# Tuning a nanobody against an Acinetobacter BapA prefix-like domain

Target sequence: MVQVSLMANNASKNNTVDINVGQTKNIVVNPKEVAKIDINPEKISSITREGNSAIVHLKDGTEIVLENYFISENPQILFK

Starting nanobody: QVQLQESGGGLVQPGGSLRLSCIASGRTGGVYFVGWFRQVPGKERTFVSGINLLDDITYYVNSVKGRFTISRDRAKNTVYLQMNSLKPEDTAVYYCAAKSFTRATPYWGQGTQVTVSS

In silico complex, binder last:
Amino acid sequence: MVQVSLMANNASKNNTVDINVGQTKNIVVNPKEVAKIDINPEKISSITREGNSAIVHLKDGTEIVLENYFISENPQILFK
Amino acid sequence: QVQLQESGGGLVQPGGSLRLSCIASGRTGGVYFVGWFRQVPGKERTFVSGINLLDDITYYVNSVKGRFTISRDRAKNTVYLQMNSLKPEDTAVYYCAAKSFTRATPYWGQGTQVTVSS
Repeated sequence: MVQVSLMANNASKNNTVDINVGQTKNIVVNPKEVAKIDINPEKISSITREGNSAIVHLKDGTEIVLENYFISENPQILFK
Repeated sequence: QVQLQESGGGLVQPGGSLRLSCIASGRTGGVYFVGWFRQVPGKERTFVSGINLLDDITYYVNSVKGRFTISRDRAKNTVYLQMNSLKPEDTAVYYCAAKSFTRATPYWGQGTQVTVSS
């Protein structure tokens, strides 16, 4: 299970989403939000781009699609 | 574009075995993960098993560990799911999914029915 938090400033916002192993989950990033993916970065296969979305591909097949990532005000992904 | 074709579904008694195949064709060069999902009418697709094609590490949902084995044949672009000790609760449509670095959404096959019944 992977937890993603959307934060509107430098503090956590408690807006969280849980993702089960092997799933592909789309999460909209609002303009002032930054995403934190609560995983060890060694579990990442690749981070790629499709349109305005960033796709985080995990080794276990889990995929996190951050919609509107590249048009957000501070495009940044935080990890554990 | 990737096309996936499943085969090997059928009707089997409890305790029996089936082997599912998923053949991939087309531009498969970005595919890094192939998984099996299953769906019972009225419910969403759920993960069963998968294999990471870069390191050959395999993944299973707890309910199938020890009963199901995923493997692949690189030369044939085929992923197999060996299903042993089948139970009535394994009854579902089984879908193959391929996950690619070049696309945000998985490629899906058409599904193959597995029915475990006395």

The target is a BapA prefix-like domain-containing protein from the Acinetobacter calcoaceticus/baumannii complex. Its site includes strand residues Ser45, Glu50, Ile55, His57, Gly61 and Glu63, plus loops at Val21–Gly22 and Lys59–Asp60.

All structures and outcomes here are computed predictions, not measurements. Numbering is sequential along each chain, not an antibody scheme. Every swap is made in the binder's parent sequence, meaning the best design so far.

## Round 1: Ile57 to Asp

The Ile57 to Asp variant is predicted to be a far stronger binder than the start, and becomes the parent sequence. Neither side chain at this CDR2 position makes steady contact with the target, so contacts don't explain the gain.

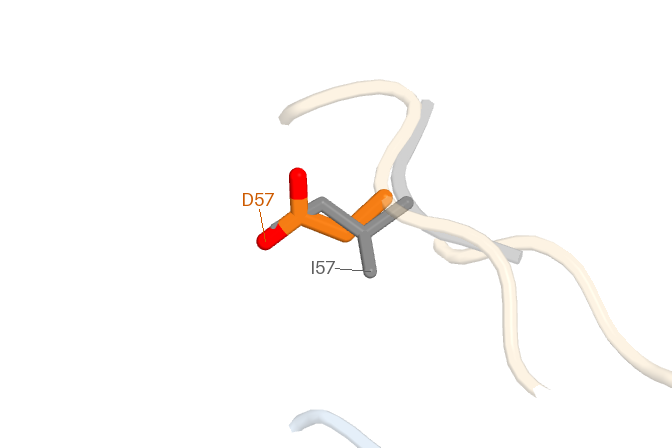
Ile57 to Asp, old side chain gray and new orange; target residues, blue elsewhere, are too distant to draw. Only one of the repeated predictions is pictured each time, with dashes for its possible hydrogen bonds; some don't hold up in repeat predictions, and the text doesn't count them.

## Round 2: Leu53 to Trp

Swapping Leu53 to Trp impairs predicted binding, so Leu stays. Neither residue engages the target from this CDR2 position. Binder Tyr32 gains packing against target Glu63, which leaves the decline unexplained.

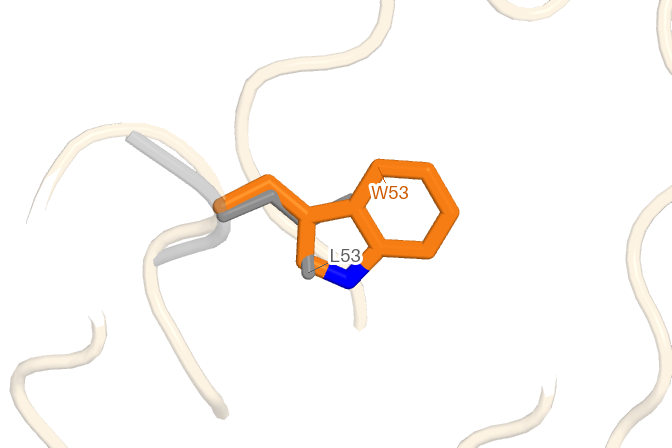
Leu53 to Trp, with no target residue near enough to draw.

## Round 3: Tyr59 to Phe

Predicted affinity after Tyr59 to Phe stands level with the parent sequence, which is kept. Either ring at this CDR2 position rests against target Lys59 and Asp60, suggesting that the hydroxyl adds little.

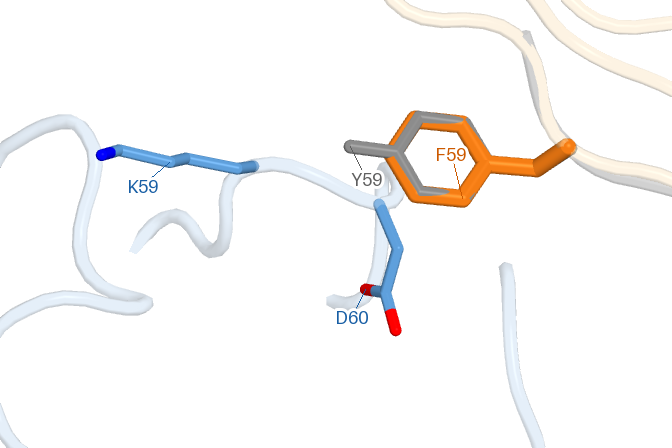
Tyr59 to Phe beside target Lys59 and Asp60.

## Round 4: Asn52 to His, Ser100 to Thr

With Asn52 to His and Ser100 to Thr, the nanobody is modelled as a better binder, and both swaps carry forward. In CDR2, Asn52 hydrogen-bonds to the target's Lys59 backbone, whereas His bonds to target Ser45 and packs against Ser45 and Lys59. In CDR3, Thr100 only grazes target His57 and Glu63, as Ser does.

Binder Phe101 gains a backbone hydrogen bond to target Thr48, while binder Ala104 and Pro106 lose their contacts. This round alone can't apportion the credit.

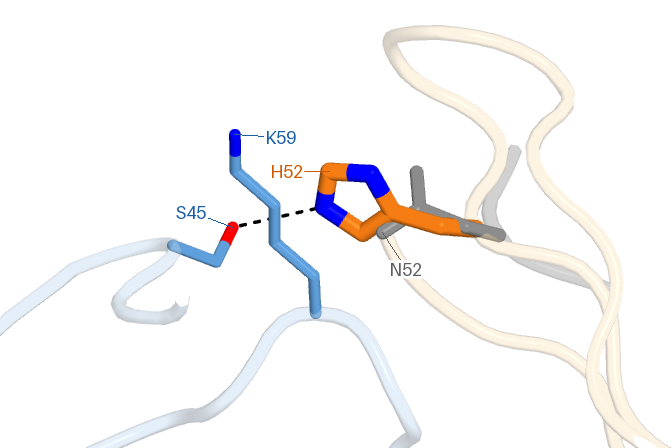
Asn52 to His beside target Ser45 and Lys59.

## Round 5: Tyr32 to Gln

The sequence containing Tyr32 to Gln is expected to bind far more loosely, and is dropped. In CDR1, Tyr32 lies against target Ser45 and His57 and hydrogen-bonds to His57 and Glu63. The variant can't be placed reliably, but polarity without the ring seems insufficient.

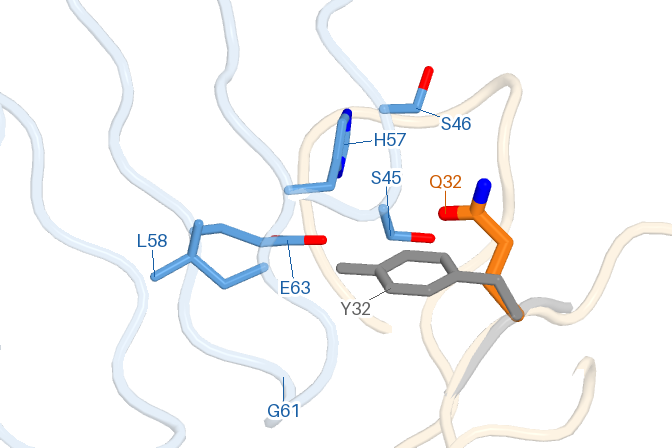
Tyr32 to Gln laid onto the parent's pose, near target Ser45, His57 and Glu63.

## Round 6: Tyr32 to Trp

Set against the parent sequence, Tyr32 to Trp gives a far weaker predicted binder, so Tyr stays. No trustworthy pose emerges. Trp is aromatic but bulkier and lacks the hydroxyl, so it probably can't reproduce the bonds to target His57 and Glu63.

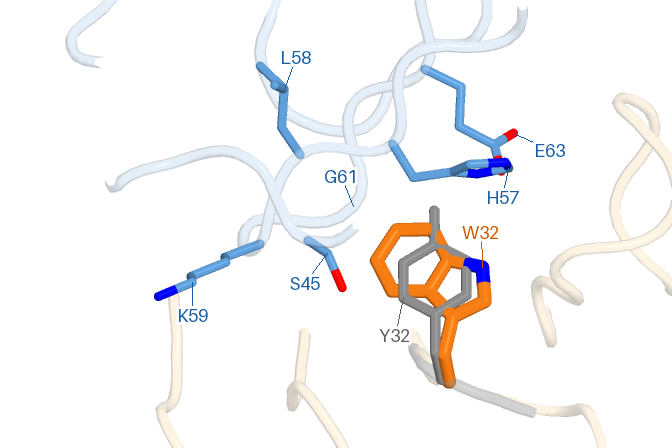
Tyr32 to Trp near target Ser45, His57 and Glu63.

## Round 7: His52 to Ser

Changing His52 to Ser sharply impairs computed binding, and the swap is discarded. The binding geometry becomes uncertain. Ser can hydrogen-bond, but is probably too short to span target Ser45 and Lys59 as the imidazole does.

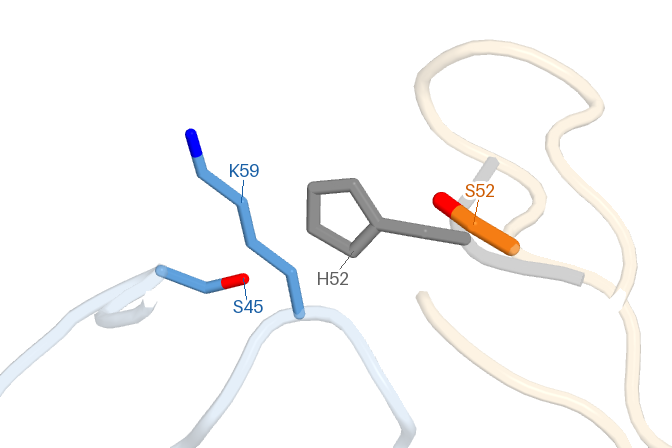
His52 to Ser with target Ser45 and Lys59.

## Round 8: Tyr32 to Arg

Modelled affinity after Tyr32 to Arg falls far below the parent sequence, which stands. Arg could in principle pair with target Glu63, yet no dependable pose results. A flexible, charged chain is probably a poor substitute for a ring against target His57.

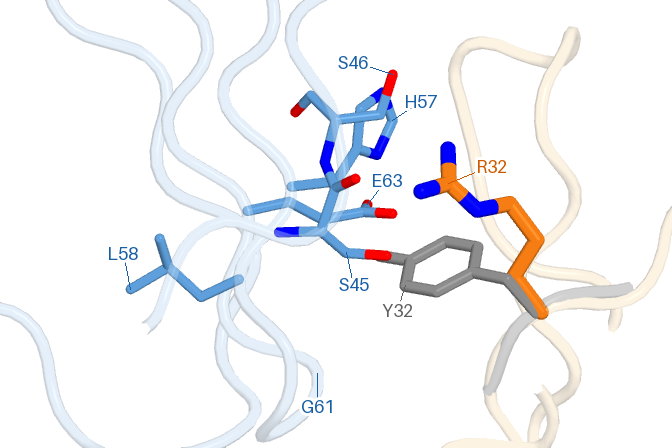
Tyr32 to Arg overlaid on the parent's pose, near target Ser45, His57 and Glu63.

## Round 9: His52 to Asn

The His52 to Asn variant is a worse predicted binder, so His remains. Asn bonds to the target's Lys59 backbone again, giving up Ser45. Binder Tyr32 also leaves target Ser45, although binder Ala104 regains target Ile55. Because Thr100 is retained, this reversal isolates a benefit from His52, plausibly its reach to target Ser45.

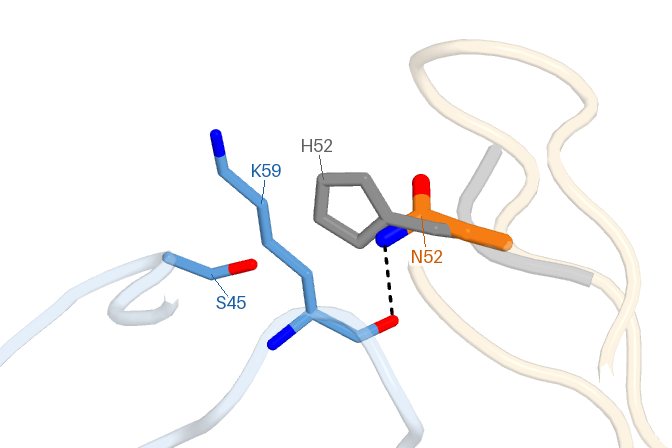
His52 to Asn with target Ser45 and Lys59.

## Round 10: Tyr59 to Ile, Thr100 to Phe

The sequence containing Tyr59 to Ile and Thr100 to Phe is predicted to bind more loosely, and neither swap is kept. Ile59 still touches target Asp60 but loses Lys59, while Phe100, like Thr, only brushes target His57 and Glu63.

Binder His52 trades its bond to target Ser45 for the Lys59 backbone, and binder Tyr32 and Phe33 lose some packing. New CDR3 backbone bonds to target His57 and Glu50 apparently don't compensate. Either swap could be responsible.

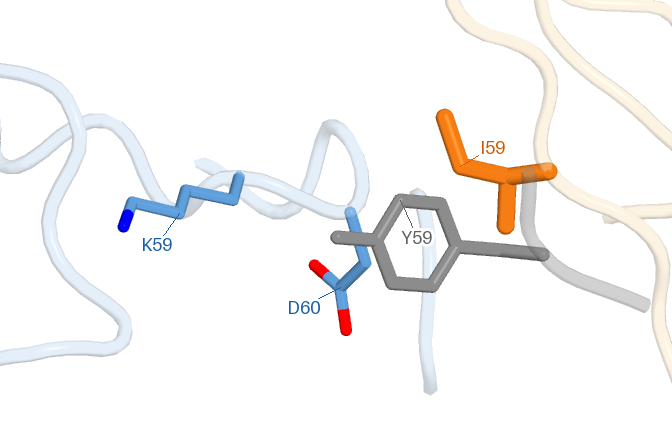
Tyr59 to Ile beside target Lys59 and Asp60.

## Round 11: Thr105 to Gly

The Thr105 to Gly variant is computed to be a stronger binder, and becomes the parent sequence. Neither residue holds a target contact. Binder Arg103 now packs against target Glu50, while binder Phe47 leaves target Gly22 and binder Phe101 loses its bond to target Thr48. Glycine's flexibility may let CDR3 settle differently.

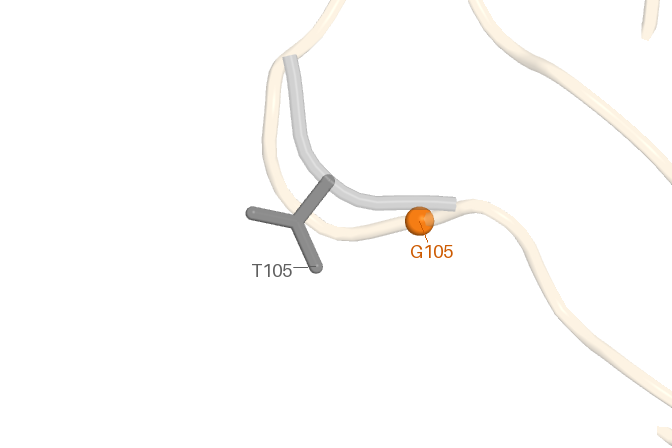
Thr105 to Gly, with no target residue in drawing range.

## Round 12: Leu54 to Phe, Asp55 to Asn

Swapping Leu54 to Phe and Asp55 to Asn in CDR2 severely impairs predicted binding, so both are dropped. Leu54 skims target Ser45 and Asp55 forms a salt bridge with target Lys59; neither replacement keeps a steady contact. Binder Tyr32 and His52 also stop packing against target Ser45, and CDR3 contacts shift. Losing the charge pair is a plausible cause, but it isn't isolated.

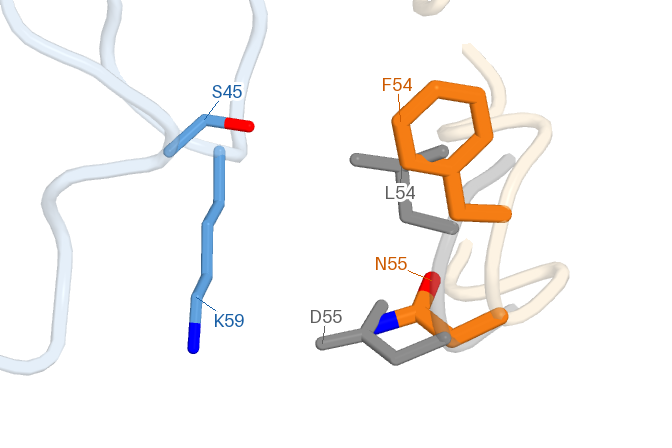
Leu54 to Phe and Asp55 to Asn, with target Ser45 and Lys59.

## Round 13: Tyr32 to Phe, His52 to Phe

Expected affinity after Tyr32 to Phe and His52 to Phe stands far below the parent sequence, which is retained. The pose is unresolved. Both positions keep a ring but lose the polar groups that bond to target Glu63 and Ser45, respectively. Either loss, or both, may matter.

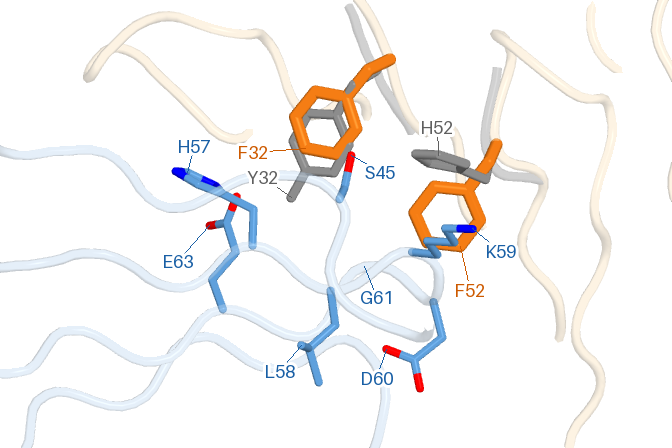
Tyr32 to Phe and His52 to Phe laid onto the parent's pose, near target Ser45, His57, Lys59 and Glu63.

## Round 14: Phe33 to Asn, His52 to Tyr

With Phe33 to Asn and His52 to Tyr, the nanobody is modelled as a far worse binder, and is set aside. It finds no reliable placement. Asn removes the CDR1 ring covering target Asp60 and Gly61, and Tyr may crowd target Ser45, but the effects can't be separated.

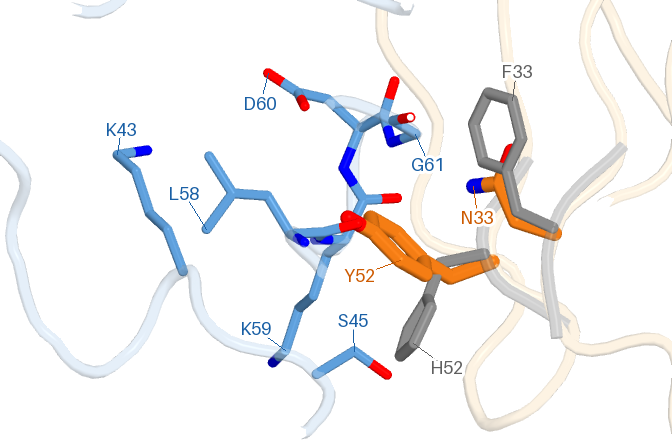
Phe33 to Asn and His52 to Tyr overlaid on the parent's pose, near target Ser45, Lys59, Asp60 and Gly61.

## Round 15: Leu53 to Trp

On the current parent sequence, Leu53 to Trp leaves predicted tightness unchanged, and isn't adopted. Again, neither residue engages the target. The contrast with round 2 suggests that a swap's cost depends on the surrounding sequence.

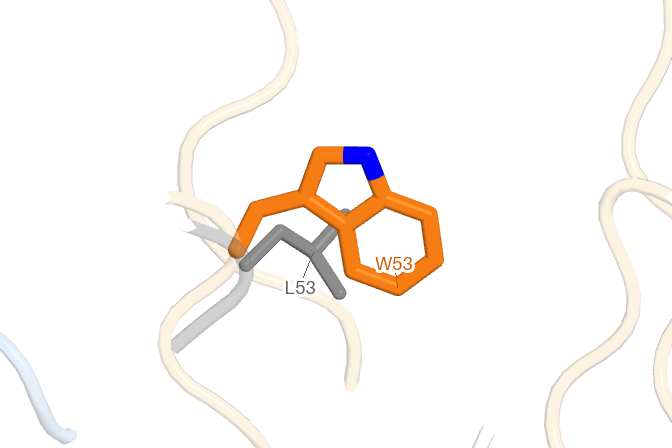
Leu53 to Trp, with no target residue close enough to show.

## Round 16: Phe33 to His

The Phe33 to His variant is predicted to be an equivalent binder, so Phe stays. His preserves the packing against target Asp60 and Gly61 and adds hydrogen bonds to their backbone. The cost of desolvating a polar ring may cancel that benefit.

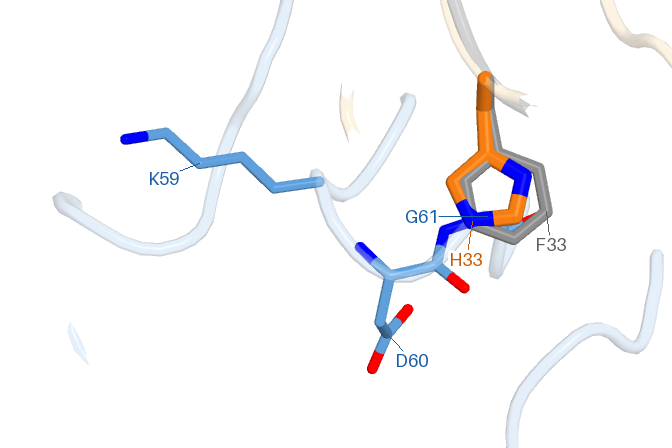
Phe33 to His beside target Lys59, Asp60 and Gly61.

## Round 17: Tyr59 to His

Changing Tyr59 to His has no net effect on computed binding, and Tyr is kept. His still lies against target Lys59 and Asp60, adding a bond to the Lys59 backbone. With Tyr, Phe and His all comparable, a flat ring seems to be what counts.

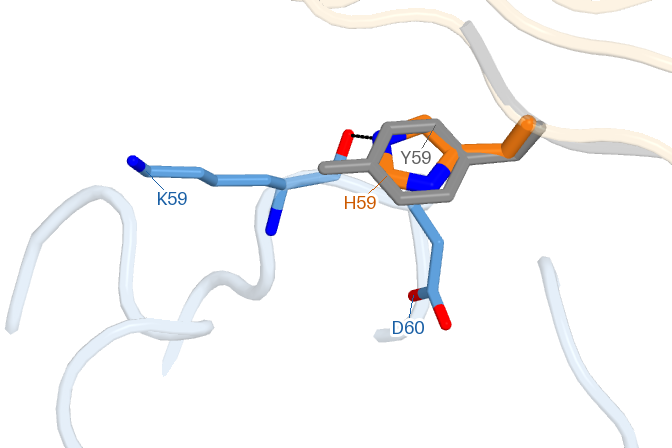
Tyr59 to His beside target Lys59 and Asp60.

## Round 18: Thr102 to Asp

Predicted affinity after Thr102 to Asp stands above the parent sequence, and the swap carries forward. Either residue at this CDR3 position only grazes target Glu50, so the gain is probably indirect. Binder Arg103 shifts its packing from target Glu50 to His57 and Glu63, and binder Asp57 gains a salt bridge with target Lys59.

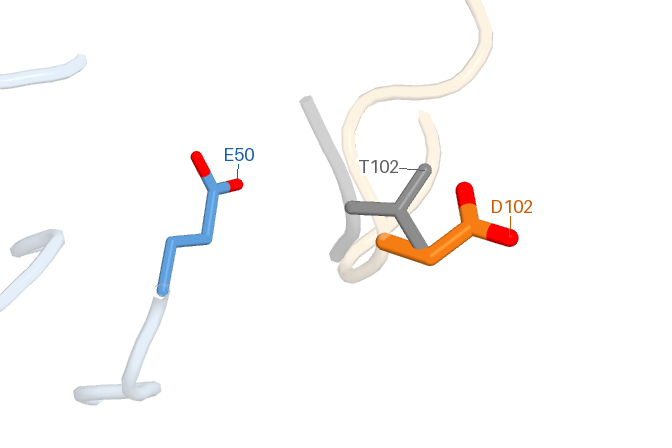
Thr102 to Asp near target Glu50.

## Round 19: Arg103 to Asn

The Arg103 to Asn variant is a far worse predicted binder, so Arg stays. From CDR3, Arg103 forms a salt bridge with target Glu50 and stretches across Ile55, His57 and Glu63. The variant has no convincing pose, plausibly because Asn lacks both the charge and the reach.

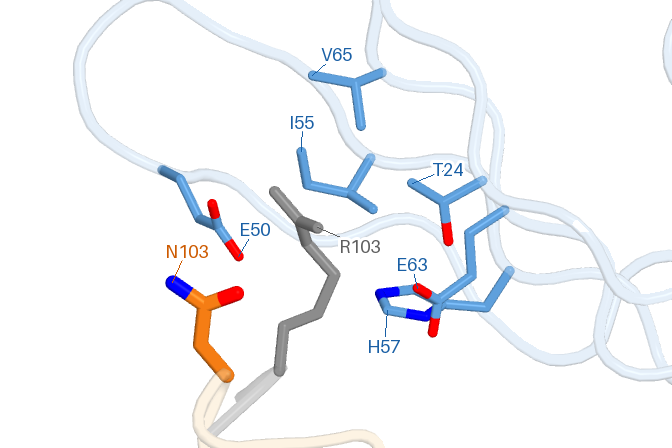
Arg103 to Asn laid onto the parent's pose, near target Glu50, Ile55, His57 and Glu63.

## What this target wants

The best design comes from round 18 and is predicted to bind far better than the start. It carries Asn52 to His, Ile57 to Asp, Ser100 to Thr, Thr102 to Asp and Thr105 to Gly.

Final sequence: QVQLQESGGGLVQPGGSLRLSCIASGRTGGVYFVGWFRQVPGKERTFVSGIHLLDDDTYYVNSVKGRFTISRDRAKNTVYLQMNSLKPEDTAVYYCAAKTFDRAGPYWGQGTQVTVSS

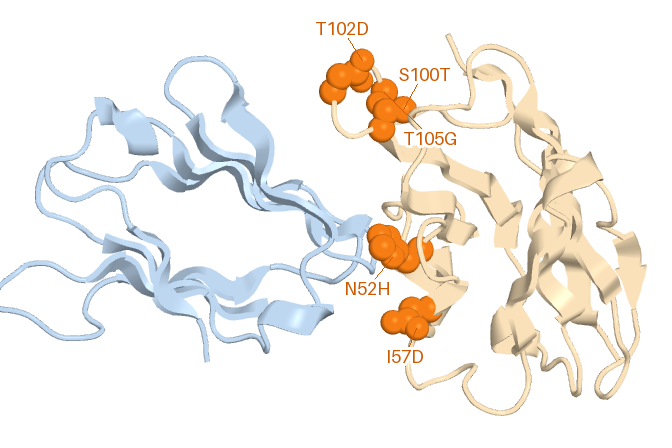
The final complex, target pale blue and binder pale orange, with changed side chains as orange spheres.

At the center, the predictions favor rings that both pack and hydrogen-bond: binder Tyr32 at target His57 and Glu63, and binder His52 at target Ser45. Around them they favor complementary charges, with binder Asp55 and Asp57 meeting target Lys59, and the long binder Arg103 reaching target Glu50.

Binder positions 33 and 59 accept more than one kind of ring against target Lys59–Gly61, with no evident reward for extra hydrogen bonds. Binder Asp102 and Gly105 appear to help indirectly. Binder Phe37, Phe47, Lys99 and Phe101 also sit in the modelled interface, though their preferences are untested.

The predictions argue against replacing binder Tyr32 or His52, even with other aromatics, and against a short, neutral residue at 103. More tentatively, since the evidence comes from paired swaps, they favor keeping the binder's charge at 55 and its rings at 33 and 59.